The target is the transcription regulator PadR N-terminal domain-containing protein from Bacillota.

Target sequence: MKEQITRRIFNGLIYVHILHHGNIGEFYGSWMIEELKEHGYNISPGTLYPLLKSMVEENLIEKEDRNVNGKIRKYYKTTQKGNKLLFELKNNLKELFNDIELQ

Starting nanobody, numbered sequentially along the chain: EVQLVESGGGLVQPGGSLTLSCAASGSTSRINNMAWYRQAPGKKRELVAGITAQGDAFYMDSVKGRFTISRDNAKNSVYLQMNSLRAEDTAVYYCTAEVLGRGRLSLEDYWGQGTLVTVSS

The predicted pose of the binder on its target:
Amino acid sequence: MKEQITRRIFNGLIYVHILHHGNIGEFYGSWMIEELKEHGYNISPGTLYPLLKSMVEENLIEKEDRNVNGKIRKYYKTTQKGNKLLFELKNNLKELFNDIELQ
Amino acid sequence: EVQLVESGGGLVQPGGSLTLSCAASGSTSRINNMAWYRQAPGKKRELVAGITAQGDAFYMDSVKGRFTISRDNAKNSVYLQMNSLRAEDTAVYYCTAEVLGRGRLSLEDYWGQGTLVTVSS
Repeated sequence: MKEQITRRIFNGLIYVHILHHGNIGEFYGSWMIEELKEHGYNISPGTLYPLLKSMVEENLIEKEDRNVNGKIRKYYKTTQKGNKLLFELKNNLKELFNDIELQ
Repeated sequence: EVQLVESGGGLVQPGGSLTLSCAASGSTSRINNMAWYRQAPGKKRELVAGITAQGDAFYMDSVKGRFTISRDNAKNSVYLQMNSLRAEDTAVYYCTAEVLGRGRLSLEDYWGQGTLVTVSS
């Protein structure tokens, strides 16, 4: 039970990180794996890429294939729908932190 | 480090219009997303509209079609044009700015002092 709750919270926070980095710029999958790892989110490609695919299908992020040195790389950017969700999620997190006496 | 000053609030009749302005000063080079929030008496504050650094705007359903957010990055300012005002739009309106620390996710925005909008006949 305890590990399941912790995992669900971490997985939920991964969405916020994805939307944020797509808001401030664009990113590709392997970059996001390393970025999340630096923040303590150990996510595999087998978990991240289906998540990115589902977020594209929900129009929260959009992707663009680019040719980088002869290889196709998928870049992601947060849509207007995704940015609306990002702002709402960040507001909810701020309210939670205020309620549990975080500054 | 960043200071936000709102202006343009006041008393207006239902169906009327107001333009709110918000100017940022201080260390403004890393300002990213900006937004307007409002808080009616006895209610939690709520997001009204937001705008990205690239100028992409979005609105909560309660104000869509009536309010327009815009920004002038050269003046570090954000604006809220409020049309077709209703009694339920009565609130203190707050301007916010997100300031990036090397692209990190931040939950601590800068907030203005607020400007009161009263919609009453």

All structures and binding outcomes here were computed, and none was measured.

## Round 1: Positions 104 and 109

Arg104Pro/Asp109Leu altered the binder's CDR3, where Arg104 grazed target His20 and Asp109 formed a salt bridge with target Lys94. Modelling suggested that the pair hindered recognition, so the starting design remained the current lead. No reliable pose emerged. Leucine cannot form a salt bridge, and proline may have constrained the loop.

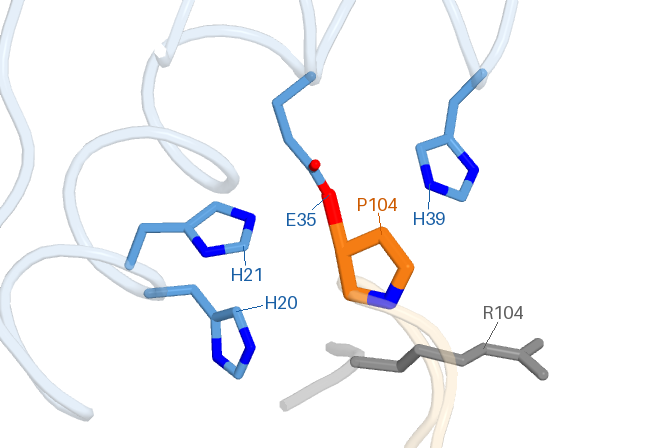
Arg104Pro near target His20, His21, Glu35 and His39, with the old side chain gray, the new one orange and target residues blue. The close-ups each come from a single predicted structure, whose polar contacts are dashed; some don't hold up in repeat predictions, and the text doesn't count them.

## Round 2: Two CDR3 leucines

Leu100Tyr/Leu105Ile replaced Leu100, which rested against target Ile24, and Leu105, which met target Val16, His17, His20 and Lys90 and hydrogen-bonded to His20 through its backbone. With both in place, predicted binding was weaker, and they were dropped. The binder's placement became uncertain, perhaps because the new shapes fitted poorly.

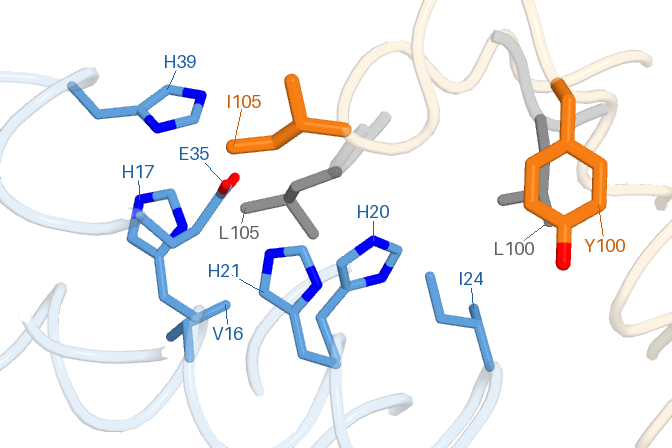
Leu100Tyr/Leu105Ile overlaid on the earlier pose, near target Val16, His17, His20 and Ile24.

## Round 3: All three loops

Asn32Thr/Phe58Arg/Leu100Ile/Gly103Pro changed residues that, respectively, hydrogen-bonded to target Asn23, lay against Lys84 and Phe87, touched Ile24, and made a backbone hydrogen bond to His20. The computed verdict was strongly unfavorable, and the lead stood. No dependable complex formed. Arginine beside target Lys84 could have traded aromatic packing for repulsion, though any of the four might have contributed.

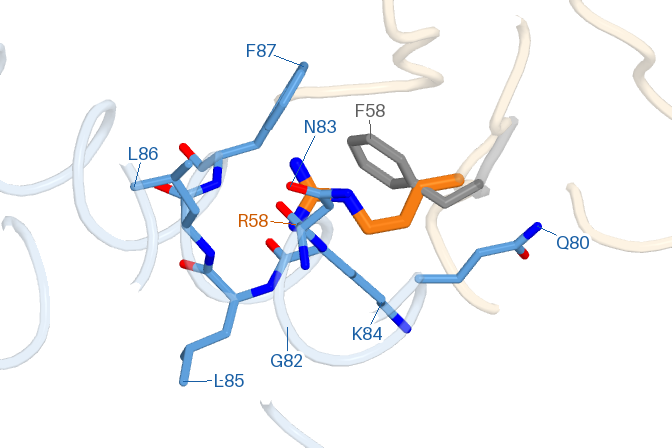
Phe58Arg overlaid on the earlier pose, near target Asn83, Lys84 and Phe87.

## Round 4: Positions 100 and 106

Leu100Phe/Ser106Asp replaced the leucine on target Ile24 and a serine whose backbone bonded to target Lys90. The predicted effect was much weaker binding, so neither was kept. The pose was unresolved, but as with tyrosine, a ring at position 100 may have been too bulky.

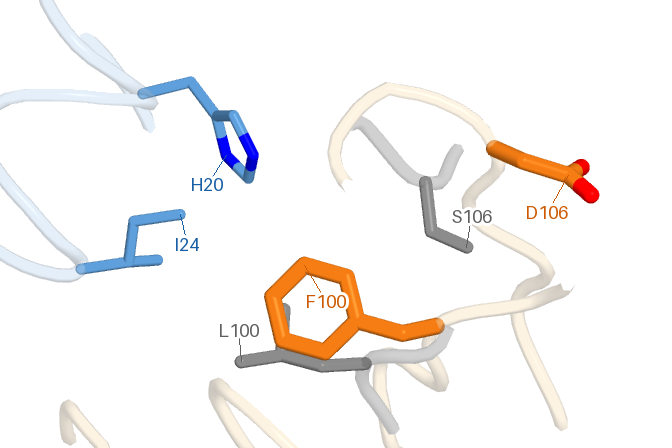
Leu100Phe/Ser106Asp near target His20 and Ile24.

## Round 5: Positions 105 and 107

Leu105Ile/Leu107Phe changed the leucine lying across target Val16, His17, His20 and Lys90, and another against Lys90, Leu93 and Phe97. The model suggested little change in recognition, and the lead stayed. Ile105 now met target His39, while Phe107 met His20 and Lys90, so new packing apparently offset what was lost.

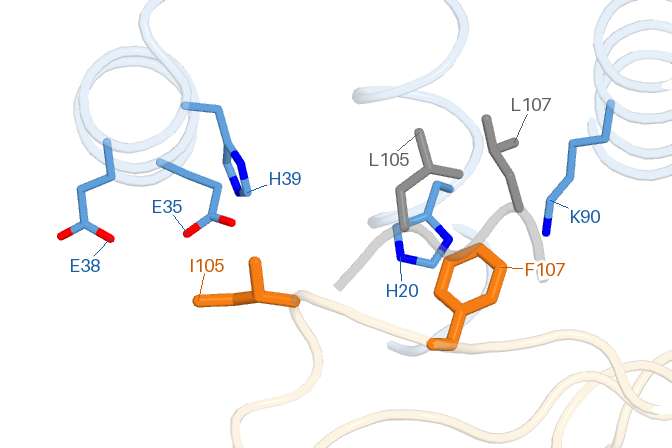
Leu105Ile/Leu107Phe near target His20, His39 and Lys90, with the old binder overlaid on the new pose.

## Round 6: Positions 51 and 58

Ile51Phe/Phe58Val altered CDR2, where Ile51 only brushed target Phe87 and Phe58 leaned on target Lys84 and Phe87. With these substitutions, modelled binding was far weaker, and they were discarded. The binder could not be placed reliably. Valine was plausibly too short to replace the ring.

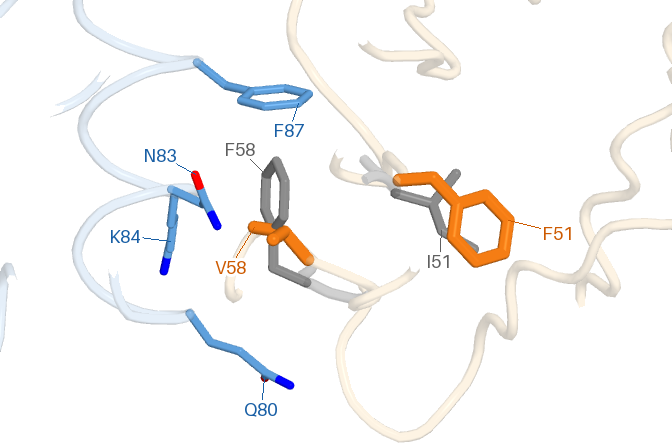
Ile51Phe/Phe58Val overlaid on the earlier pose, near target Lys84 and Phe87.

## Round 7: Positions 33, 52, 106 and 107

Before Asn33Phe/Thr52Ile/Ser106Arg/Leu107Asn, Asn33 bonded to target Asn23 and touched Phe87, Thr52 met target Asn83, and Ser106 and Leu107 engaged target Lys90, the leucine also reaching Leu93 and Phe97. The prediction was strongly unfavorable, leaving the lead unchanged. No trustworthy pose resulted. Losing Asn33's amide and bringing arginine near a lysine were possible costs.

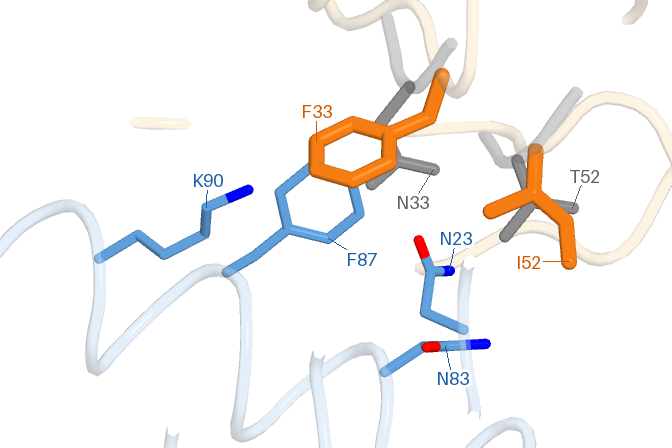
Asn33Phe/Thr52Ile near target Asn23, Asn83 and Phe87.

## Round 8: Two CDR1 neighbors

Met34Tyr/Ala35Tyr enlarged two residues that scarcely reached target Phe87. Binding was expected to weaken greatly, and the pair was rejected. The complex was poorly defined. Position 34 usually points into a nanobody's core, so the added bulk may have disturbed the fold as well as the interface.

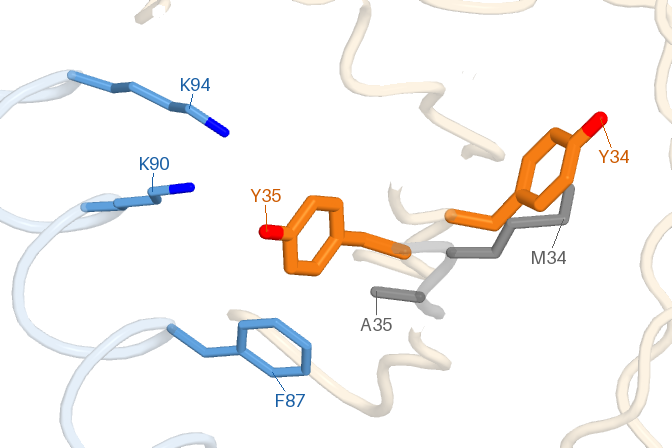
Met34Tyr/Ala35Tyr near target Phe87, Lys90 and Lys94.

## Round 9: Positions 59 and 104

Tyr59Met/Arg104Lys changed a CDR2 residue grazing target Lys84 and a CDR3 residue grazing target His20. Modelling suggested enhanced recognition, and this variant became the current lead. Both new residues made the same marginal contacts, which left the gain unexplained.

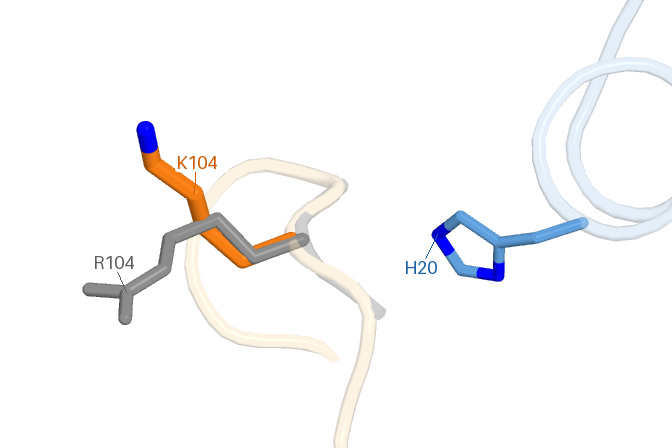
Arg104Lys near target His20.

## Round 10: Positions 52 and 98

Thr52Leu/Glu98Trp replaced the threonine against target Asn83 and the CDR3 glutamate salt-bridged to target Lys90. With both present, predicted binding fell far below that of the current lead, which was retained. No convincing pose was found. Exchanging the lysine's charge partner for a large neutral ring was a likely cost.

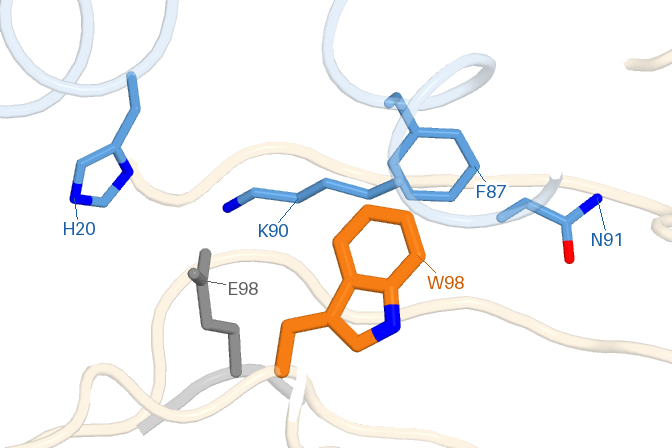
Glu98Trp near target His20, Phe87, Lys90 and Asn91.

## Round 11: Positions 52 and 107

Thr52His/Leu107Val changed residues that, in the current lead, rested on target Asn83 and Lys90, respectively. The computed assessment was favorable, and both were carried forward. The pose shifted: His52 hydrogen-bonded to the backbone of target Asn23, and Val107 met target His20. Target Asn83 gained a hydrogen bond from Asn33 and packing from Phe58. Histidine's longer polar side chain may have anchored this arrangement, although valine could have shared the credit.

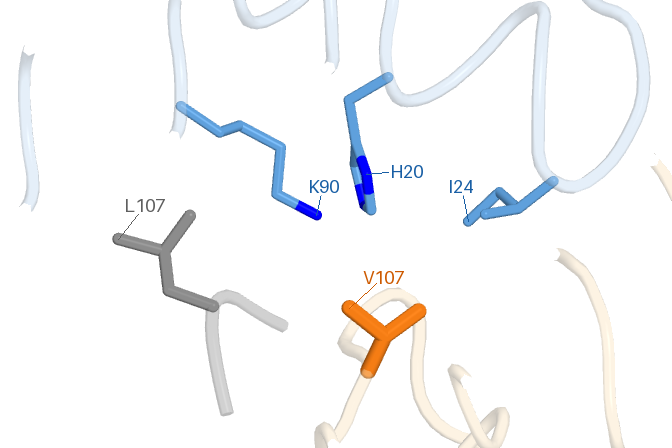
Leu107Val near target His20, Ile24 and Lys90, with the old binder overlaid on the new pose.

## Round 12: Positions 57 and 103

Ala57Tyr/Gly103Arg enlarged a CDR2 alanine skimming target Gln80 and a CDR3 glycine that by then had no steady partner. Predicted binding grew neither stronger nor weaker, so the lead stayed. Contacts were unchanged, suggesting that both sites had room to spare.

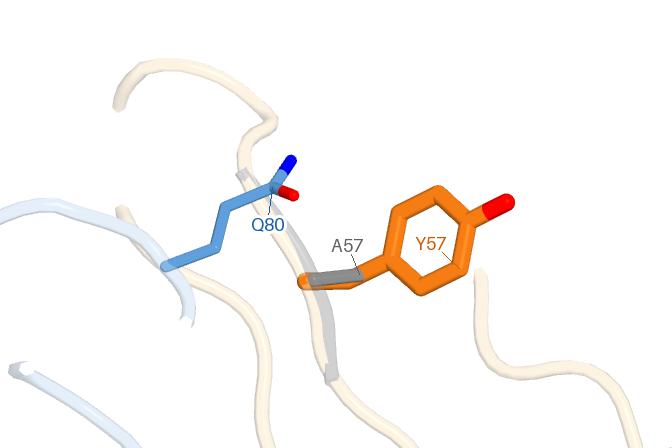
Ala57Tyr near target Gln80.

## Round 13: Positions 52 and 108

His52Thr/Glu108Lys replaced the histidine bonded to target Asn23 and a CDR3 glutamate without a stable contact. The model indicated poorer recognition, and neither was adopted. Thr52 returned to target Asn83, Lys108 found no partner, and Leu105 reached target His39. However, Asn33 and Phe58 lost target Asn83, and framework Tyr37 lost its hydrogen bond to target Asn91. His52 thus seemed to support a wider network.

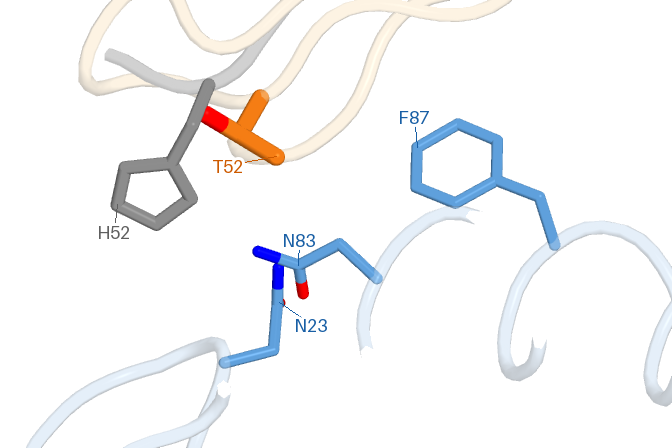
His52Thr near target Asn23, Asn83 and Phe87.

## Round 14: Positions 56 to 58 and 100

Asp56Asn/Ala57Ser/Phe58Leu/Leu100Val changed two residues brushing target Gln80, the ring on target Asn83, Lys84 and Phe87, and the leucine on target Ile24. The set was computed to be strongly unfavorable and was dropped. Its pose was uncertain, but smaller side chains at 58 and 100 may have loosened both hydrophobic contacts.

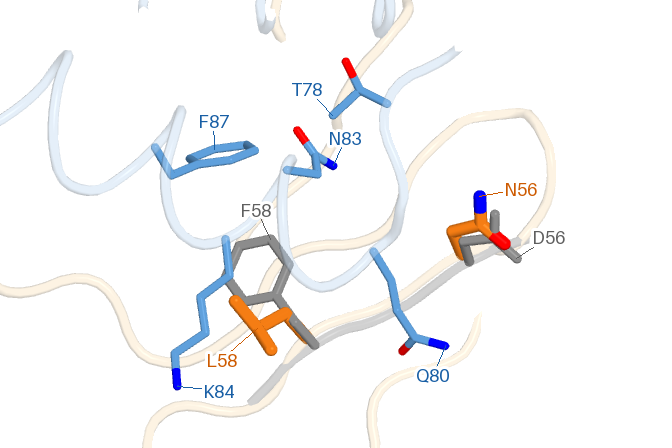
Asp56Asn/Phe58Leu overlaid on the earlier pose, near target Gln80, Asn83, Lys84 and Phe87.

## Round 15: Positions 31, 52, 54 and 104

Among the residues replaced in Ile31Leu/His52Thr/Gln54Asn/Lys104Arg, only His52 had a steady contact, with target Asn23. The expected effect was weaker binding, and the lead held. Arg104 bonded to target His20 and His21 and lay against His21, Ile24 and Trp31. Binder Lys44 paired with target Asp99, and Leu105 gained target His17 and His39. Yet with Thr52 back on target Asn83, the same network as in round 13 disappeared, apparently outweighing these gains.

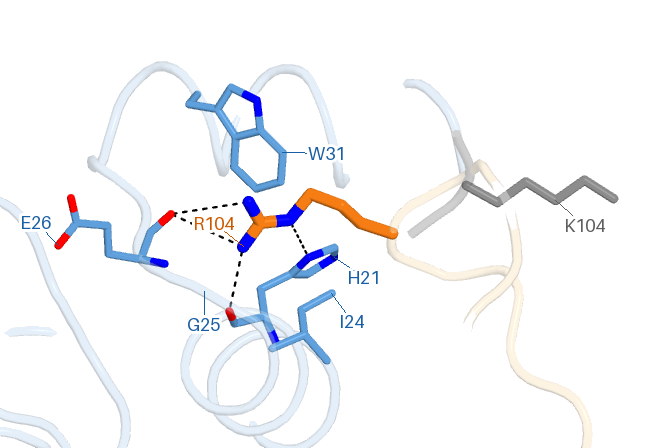
Lys104Arg near target His21, Ile24 and Trp31, with the old binder overlaid on the new pose.

## Round 16: Positions 32 and 52

Asn32Ile/His52Ser replaced two hydrogen-bond partners of target Asn23. Modelling suggested severely hindered recognition, and the pair was discarded. Ile32 met target Ile24 and Asp56 met target Gln80, but Ser52 hardly reached the surface. Asn33 and Phe58 again lost target Asn83, and Met60 lost target Lys84. The added packing probably could not replace the polar anchors.

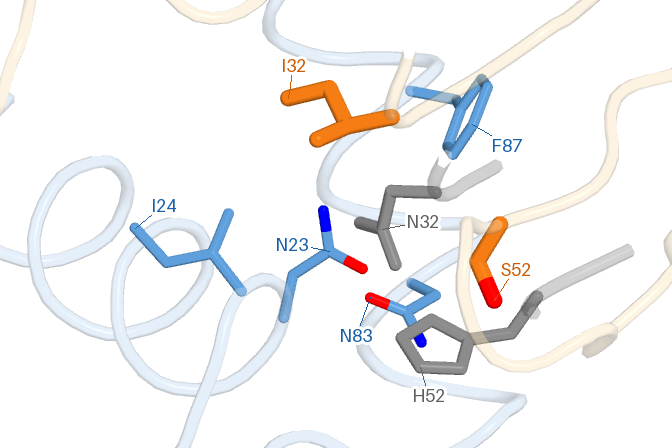
Asn32Ile/His52Ser near target Asn23, Ile24, Asn83 and Phe87.

## Round 17: Positions 54, 57, 103 and 105

Before Gln54Asn/Ala57Tyr/Gly103Arg/Leu105Gly, Gln54 and Gly103 lacked steady partners and Ala57 grazed target Gln80. Leu105 lay against target His21, Ile24 and Trp31, its backbone bonded to His20. With all four in place, predicted binding was stronger, and the variant became the current lead. Gly105 kept the backbone bond, Tyr57's backbone bonded to target Gln80, and Asp56 settled against that glutamine. Asn54 and Arg103 remained free. Since Ala57Tyr/Gly103Arg alone had been neutral, the gain probably required at least one of the other mutations, perhaps glycine relaxing the loop.

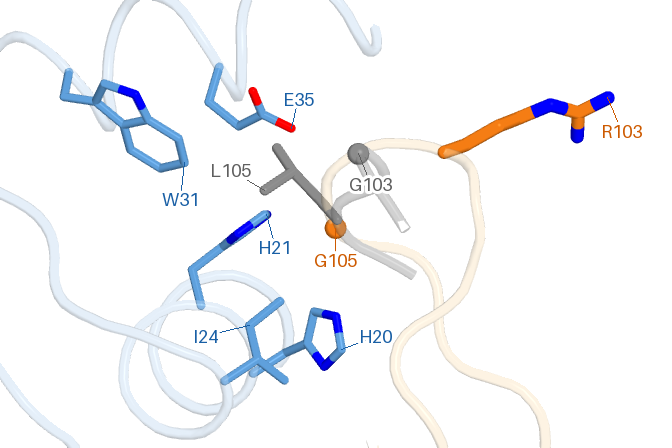
Gly103Arg/Leu105Gly near target His20, His21, Ile24 and Trp31.

## Round 18: Positions 56, 58, 107 and 109

Asp56Lys/Phe58Tyr/Val107Leu/Asp109Leu changed, in order, the contact with target Gln80, the ring on Asn83, Lys84 and Phe87, the contact with His20, and the salt bridge to Lys94. The computed verdict was strongly unfavorable, and none was kept. No credible pose remained. As in round 1, losing Asp109's charge may have mattered, and tyrosine's hydroxyl may have crowded the site at 58.

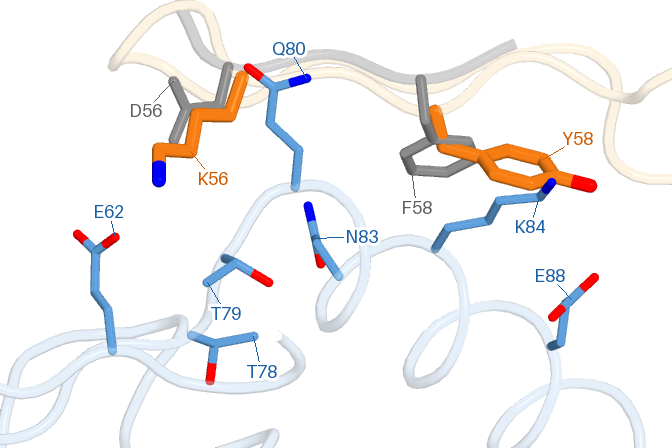
Asp56Lys/Phe58Tyr overlaid on the earlier pose, near target Gln80, Asn83 and Lys84.

## The resulting design

The best design came from round 17 and was predicted to bind far better than the start. It carried Thr52His/Gln54Asn/Ala57Tyr/Tyr59Met/Gly103Arg/Arg104Lys/Leu105Gly/Leu107Val.

Final sequence: EVQLVESGGGLVQPGGSLTLSCAASGSTSRINNMAWYRQAPGKKRELVAGIHANGDYFMMDSVKGRFTISRDNAKNSVYLQMNSLRAEDTAVYYCTAEVLGRRKGSVEDYWGQGTLVTVSS

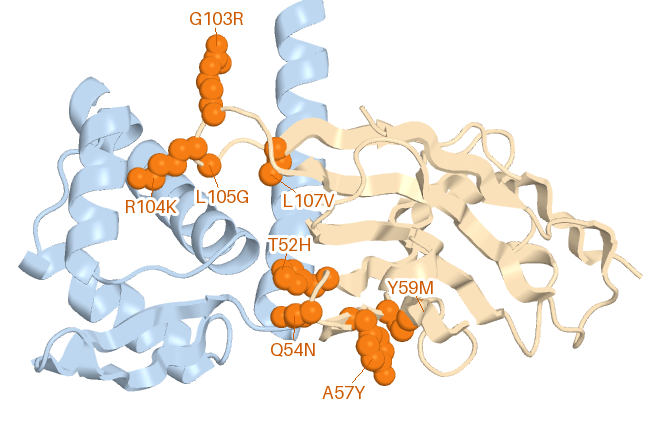
The final complex, with the target pale blue, the binder pale orange and side chains that differ from the start as orange spheres.

The predictions favored surrounding target Phe87 with binder Asn33, Ala35, Leu47 and Phe58, while Leu100 covered target Ile24 and Val107 met target His20. They also favored polar side chains at 32, 33 and 52 around target Asn23, especially histidine at 52, and a Tyr37 hydrogen bond to target Asn91. Acidic binder residues Asp61, Glu98 and Asp109 paired with target Lys84, Lys90 and Lys94, respectively. Positions 57 and 105 bonded through their backbones, and 105 needed no side chain.

The predictions argued against replacing Phe58 or Leu100, even conservatively, removing the charges at 98 or 109, shortening His52, or adding bulk at 34 and 35. Because every round combined mutations, these preferences remained inferences rather than isolated effects.